User: The target is the mercuric resistance operon regulatory protein.

Target sequence: MKIGELAQRTQVSVRMLRFYESLGLLTPTRNAAGYRLYDEEDMAQVAKIRLLQQAGLALKDIARLHDCLHDRPQAFCPALRDKLRACQAETATRITLLQETQTLLARLLREEDAKIK

Starting minibinder: GVSLQALQDHFIHYFEAADRAGAGDMSDEEFARVLAESVVEFLRRERARNGEPFLSASGPESQERIAIFANKMTYGEESHPDASERLLAAVN

Structure prediction before any mutation:
């Protein structure tokens, strides 16, 4: 498929897909006319990159592990799994802080509602 | 001085931030120009931090050259691991 179809199917801009190529995260082939051609493995790779970004990995870290992503399209290498565990730990800490904030807001609103009466 | 890695990290961060902000509707030329402005500002901060005078890159002609280079790096050339190197050479 050409880059426009890949962009539509993955919901990733053409600009970002070309940038992924510049980082070594995508290696499309070229047809006789010179157009980039992408396959289902490329689409799976884009989906994997977006999933990792959604999980909280910075794109620079994903780019540093690009060989890991290409070598194991169905599984994560140990270095990538370590990054995911670190993100999980950071997320757990943020959940705790957000729960404390929610408790504080509930108290403040309850106290203000009592004043209205 | 500004390292090649710091400049490359700035480009990666800028593209990632622009993607999150939904800048996909922006034209390639406008995107490259805004990117060039962010690079100029990044270079100003790095040179000021190091006590170096900001070069004439702050002039309109130099800003236009940075914008042309950023456009080539973004859309005109194939994957260019040396693109940030070329920009750094042009502004140092």

All structures and binding outcomes here are computed predictions, not experimental measurements.

What does E to Y at position 16 of the binder do?

Advisor: E16, in helix 1, hydrogen-bonds to target Q53 and the L59 backbone, and rests against L59. The mutation is predicted to be deleterious. No reliable pose emerges, perhaps because tyrosine cannot reproduce those bonds.

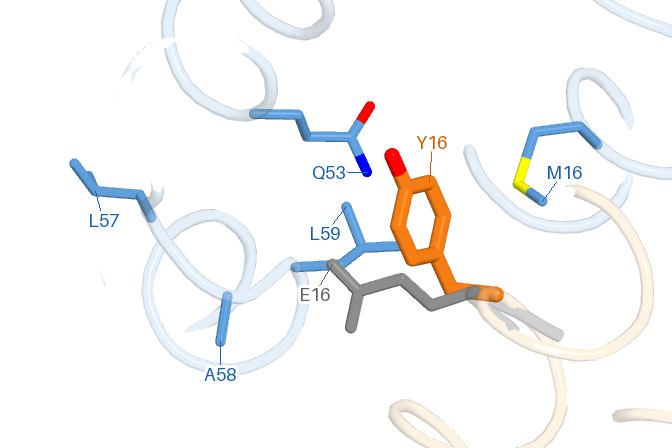
E to Y at position 16, old side chain gray and new orange, with target M16, Q53, L57, A58 and L59 in blue. Dashes in these pictures mark polar contacts in a single prediction; some don't hold up in repeat predictions, and the text doesn't count them.

User: And D to E at position 9 with H to D at position 13?

Advisor: In helix 1, D9 grazes target K60 and R64, while H13 has no stable contact. The pair is predicted to be beneficial and becomes the parent for subsequent mutations. Both new residues touch target K60; D13 forms a salt bridge with it, and E9 with R64. Charge pairing probably helps, though contacts elsewhere also shift.

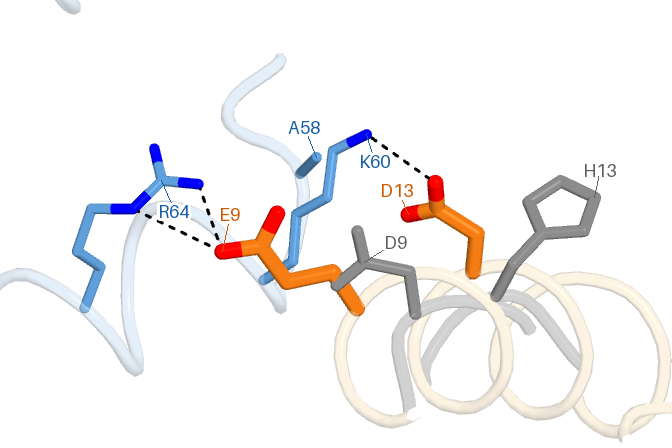
D to E at position 9 and H to D at position 13, with target A58, K60 and R64.

User: What about D to N at position 25?

Advisor: Loop residue D25 touches target S13 and hydrogen-bonds to the V14 and R15 backbone. The prediction is deleterious. N25 loses these contacts, suggesting that a carboxylate suits those backbone groups better.

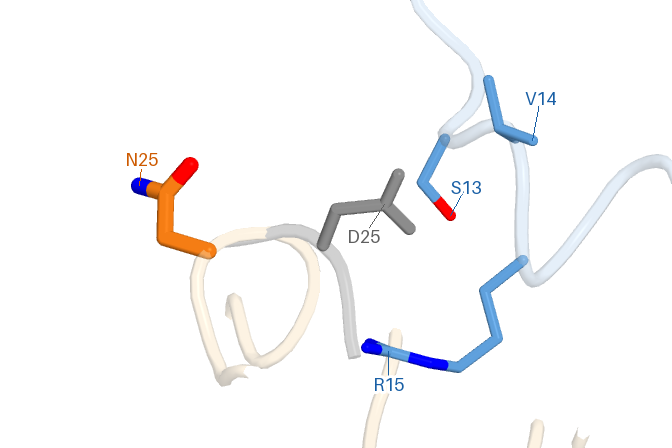
D to N at position 25, with target S13, V14 and R15.

User: E to I at position 16 with F to W at position 31?

Advisor: E16 bonds to target Q53 and L59; F31, in helix 2, lies against target R15 and F19. This round is predicted to be strongly deleterious, with no dependable pose. Isoleucine lacks glutamate's hydrogen-bonding group, but tryptophan may contribute too.

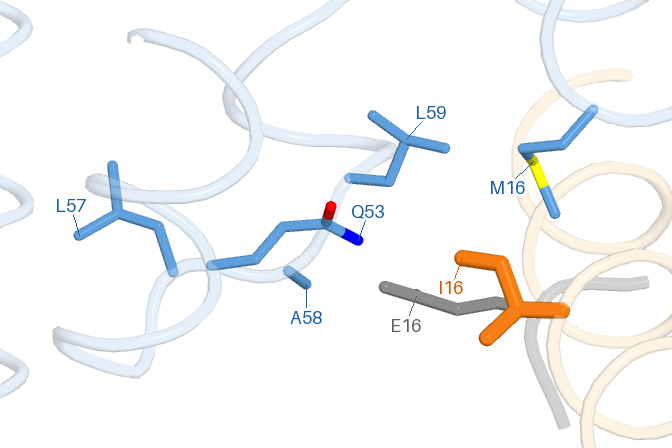
E to I at position 16, with target M16, Q53, L57, A58 and L59.

User: How does H to L at position 80 fare?

Advisor: H80, in helix 4, makes no lasting contact. Predicted to be strongly beneficial, the mutation joins the parent. L80 nestles against target L23 and forms a backbone-to-backbone hydrogen bond with S22, plausibly extending the hydrophobic interface. Binder D19 also regains a salt bridge to target R50.

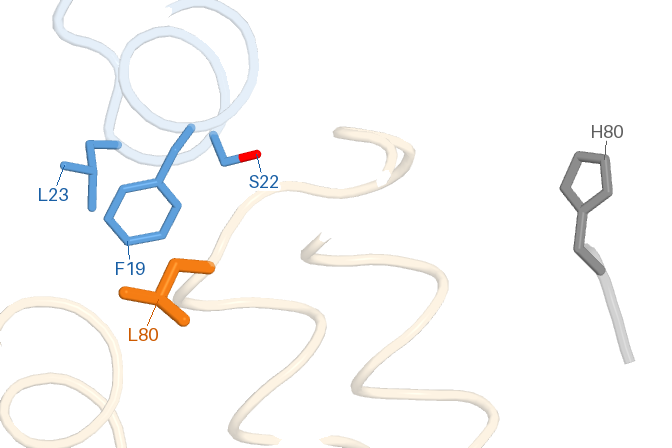
H to L at position 80, the old binder overlaid on the new pose, with target F19, S22 and L23.

User: F to N at position 31?

Advisor: F31 leans on target R15. The change is predicted to be deleterious. N31 still reaches R15, but the backbones of binder A23 and M26 lose their bonds to it. An aromatic ring may hold the arginine in place.

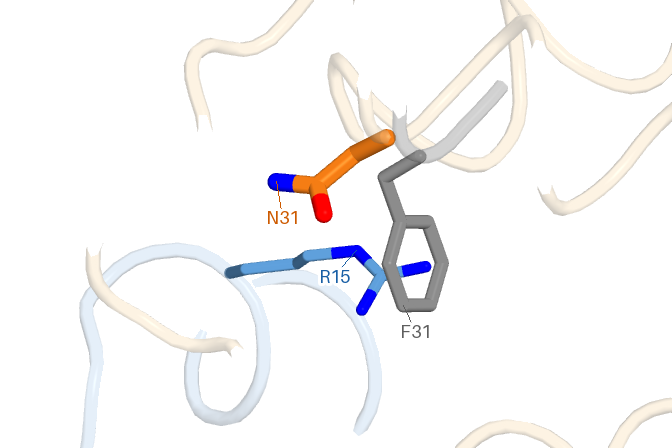
F to N at position 31, with target R15.

User: What about I to E at position 12?

Advisor: I12, in helix 1, sits among target F19, L23, L59 and K60. Glutamate is predicted to be strongly deleterious. The binder has no convincing placement, probably because burying charge in this largely nonpolar patch is costly.

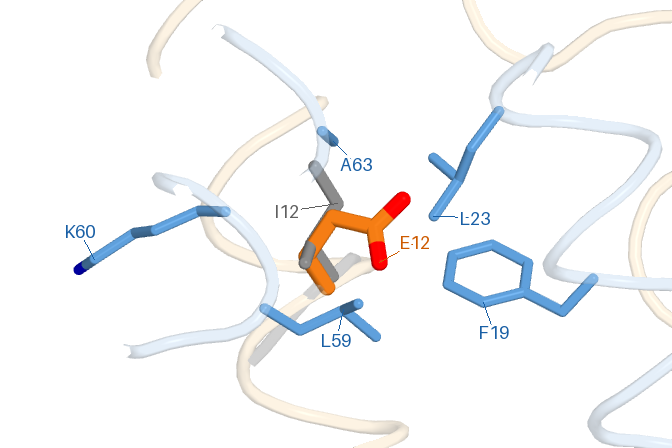
I to E at position 12, overlaid on the parent's pose, with target F19, L23, L59, K60 and A63.

User: And I to Q at position 12?

Advisor: The parent's I12 fills that same patch. Again the prediction is strongly deleterious. Q12 touches target L23 and K60 and bonds to the K60 backbone, but loses F19 and L59. Even uncharged polarity seems poorly suited here.

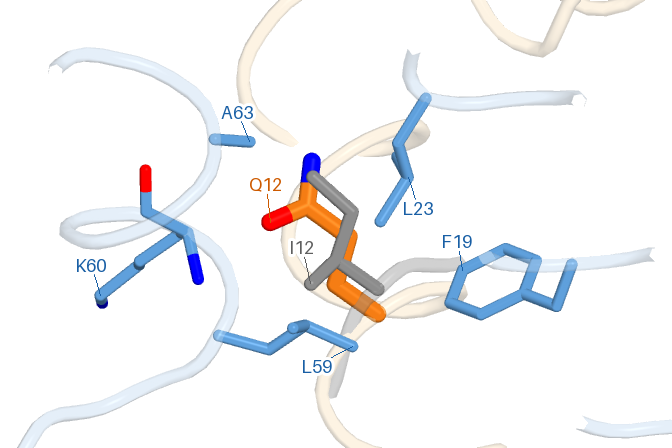
I to Q at position 12, with target F19, L23, L59, K60 and A63.

User: E to S at position 9 with F to Y at position 31?

Advisor: E9 now touches only target K60, and F31 target R15. Together the mutations are predicted to be neutral, so the parent stays. S9 scarcely reaches K60, while Y31 keeps the R15 contact, consistent with either ring serving.

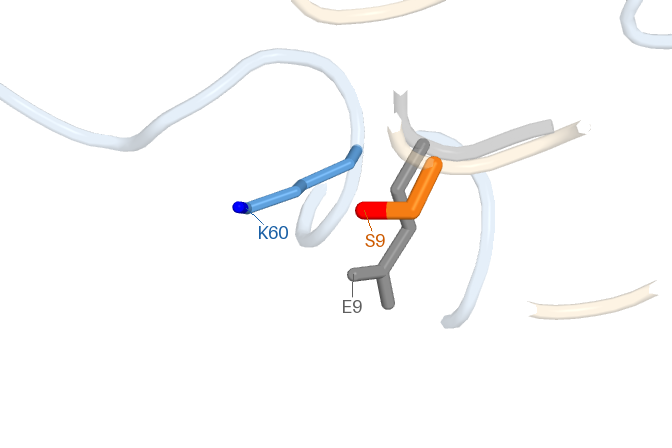
E to S at position 9, with target K60.

User: D to V at position 19 with L to W at position 80?

Advisor: D19, in helix 1, touches target M16 and pairs with R50; L80 meets target S22 and L23. The combination is predicted to be deleterious. W80 preserves leucine's contacts, while V19 touches target R15 and M16 without the salt bridge. That loss may matter, but neither mutation is isolated.

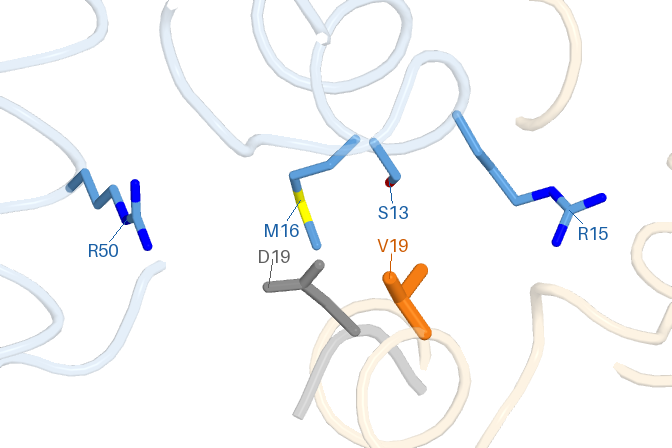
D to V at position 19, with target S13, R15, M16 and R50.

User: D to W at position 19 with G to Y at position 76?

Advisor: D19 engages target M16 and R50, and loop residue G76 skims target R18, S22 and R36. The predicted effect is strongly deleterious, leaving no trustworthy pose. Lost charge or crowding by either ring could be responsible.

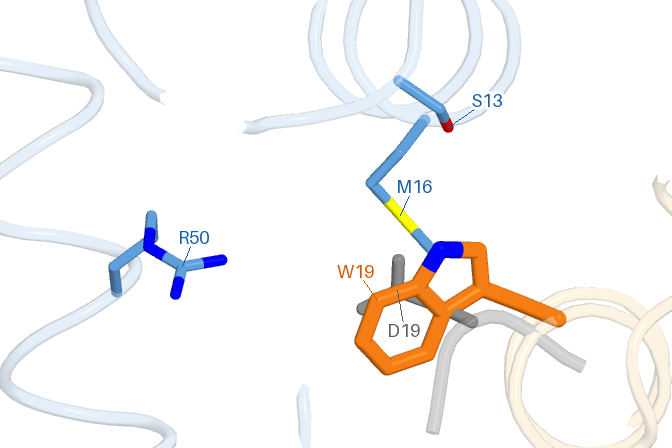
D to W at position 19, with target S13, M16 and R50.

User: What does F to T at position 11 do?

Advisor: F11, in helix 1, only brushes target F19. Threonine is predicted to be beneficial and is carried forward. T11 settles against F19, where a smaller, branched side chain may fit more easily.

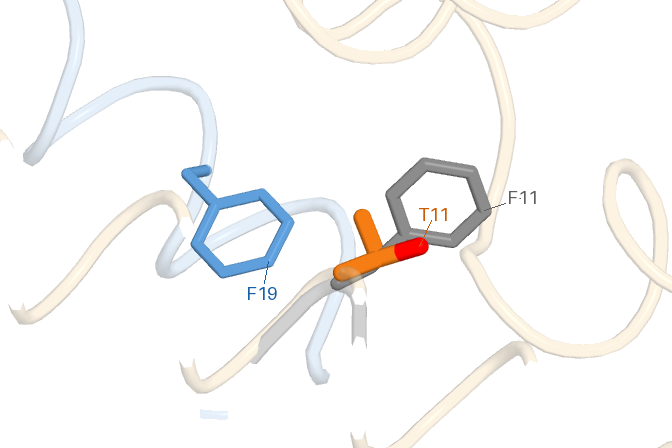
F to T at position 11, with target F19.

User: E to A at position 9?

Advisor: E9 lies against target K60. Alanine is predicted to be neutral and is not kept. A9 hardly reaches K60, so that contact appears dispensable.

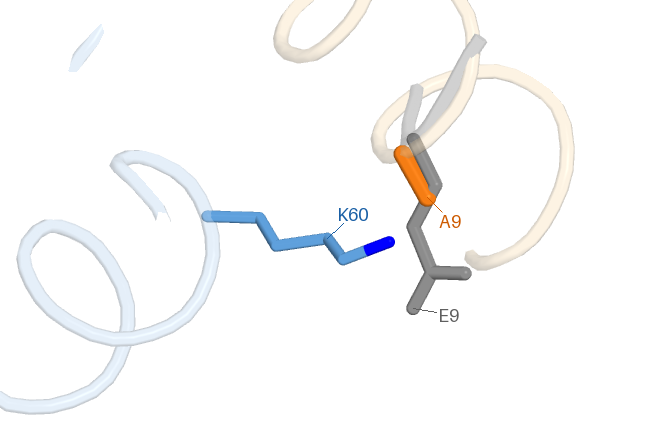
E to A at position 9, with target K60.

User: And F to Y at position 15?

Advisor: F15, in helix 1, contacts target R15, M16 and F19. This mutation is predicted to be strongly deleterious. Y15 keeps the same partners, so the contacts do not explain the result; burying a hydroxyl is one possible cost.

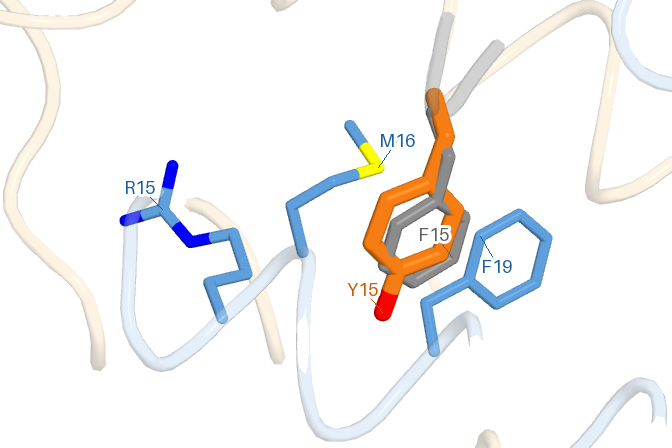
F to Y at position 15, with target R15, M16 and F19.

User: G to W at position 24 with M to W at position 26?

Advisor: In the loop, G24 grazes target R15 and the M26 backbone bonds to it. The prediction is neutral, leaving the parent unchanged. W24 finds no stable partner and W26 keeps the bond, which presumably needs no particular side chain. Binder S27 loses its backbone bond to R15.

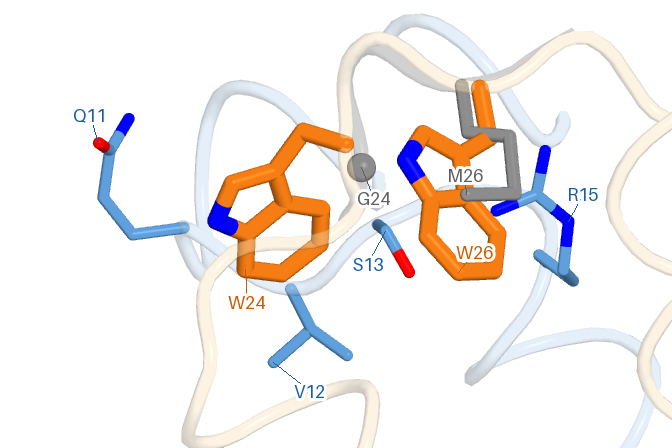
G to W at position 24 and M to W at position 26, with target Q11, V12, S13 and R15.

User: E to D at position 9 with E to Q at position 41?

Advisor: E9 touches target K60; E41, in helix 2, has no persistent contact. The pair is predicted to be neutral and is not adopted. D9 keeps K60 and adds a salt bridge to target R64, while Q41 stays unengaged. This hints that D13 drove the earlier paired gain.

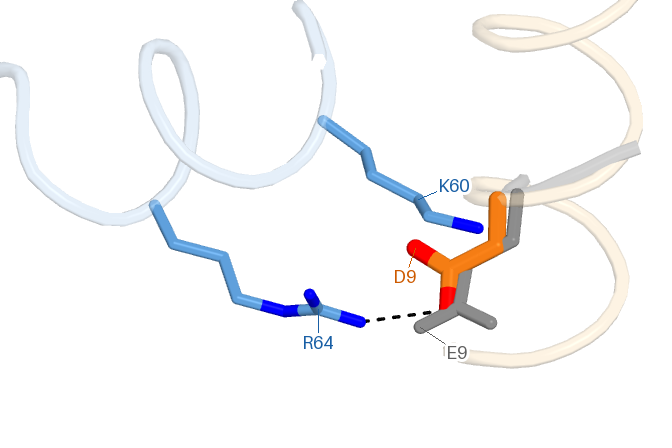
E to D at position 9, with target K60 and R64.

User: A to L at position 23?

Advisor: Loop residue A23 hydrogen-bonds to target R15 through its backbone. With leucine predicted to be neutral, the parent stands. The bond persists, probably because it does not involve the side chain.

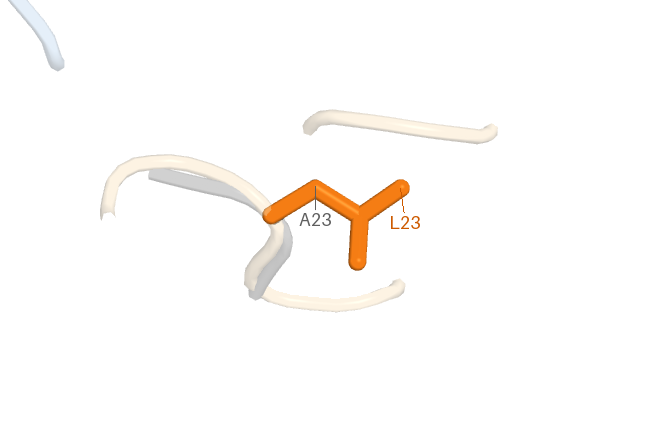
A to L at position 23, with no target residue near enough to draw.

User: T to V at position 11?

Advisor: T11 rests on target F19. The swap is predicted to be neutral, so threonine stays. V11 makes the same contact, suggesting that shape matters more than the hydroxyl.

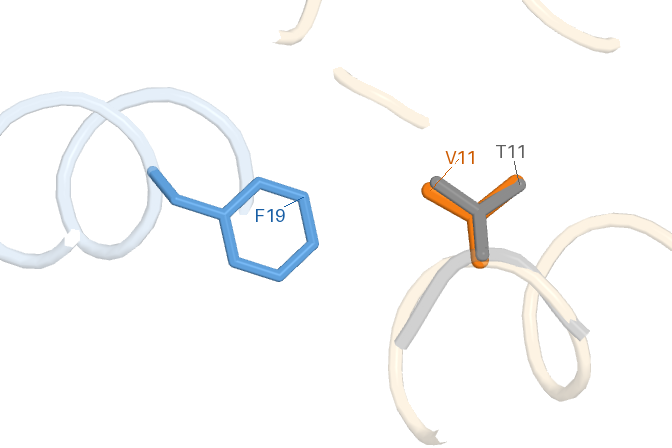
T to V at position 11, with target F19.

User: D to I at position 13?

Advisor: D13 lies against target K60 and forms a salt bridge with it. Isoleucine is predicted to be strongly deleterious. No credible pose results, possibly because the charge pair is gone.

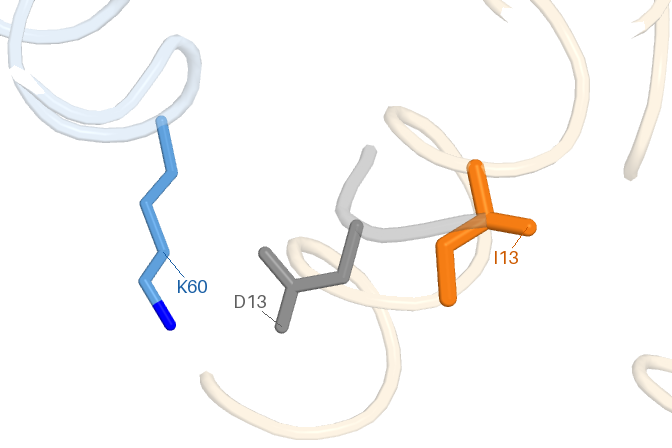
D to I at position 13, overlaid on the parent's pose, with target K60.

User: Which design ranks highest, and what does this target want?

Advisor: The best carries D to E at position 9, F to T at position 11, H to D at position 13 and H to L at position 80. It ranks far above the start, with a confidently predicted interface.

Its sequence: GVSLQALQEHTIDYFEAADRAGAGDMSDEEFARVLAESVVEFLRRERARNGEPFLSASGPESQERIAIFANKMTYGEESLPDASERLLAAVN

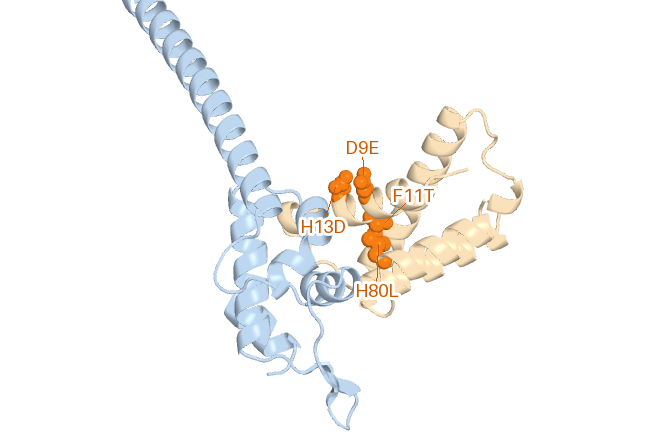
The final complex, target pale blue and binder pale orange, with side chains that differ from the start as orange spheres.

The predictions favor a nonpolar center on binder helix 1: I12 against target F19, L23 and L59, and F15 against target R15, M16 and F19, with compact threonine or valine at position 11. Around it they favor acids, with D13 facing target K60, E16 facing Q53 and the L59 backbone, and probably D19 facing R50. Binder L80 extends the interface to target S22 and L23, while phenylalanine or tyrosine at position 31 suits target R15.

Binder positions 9, 23, 24 and 26 appear tolerant. The predictions argue against polar residues at 12, tyrosine at 15, asparagine at 25 or 31, and giving up the acids at 13 and 16.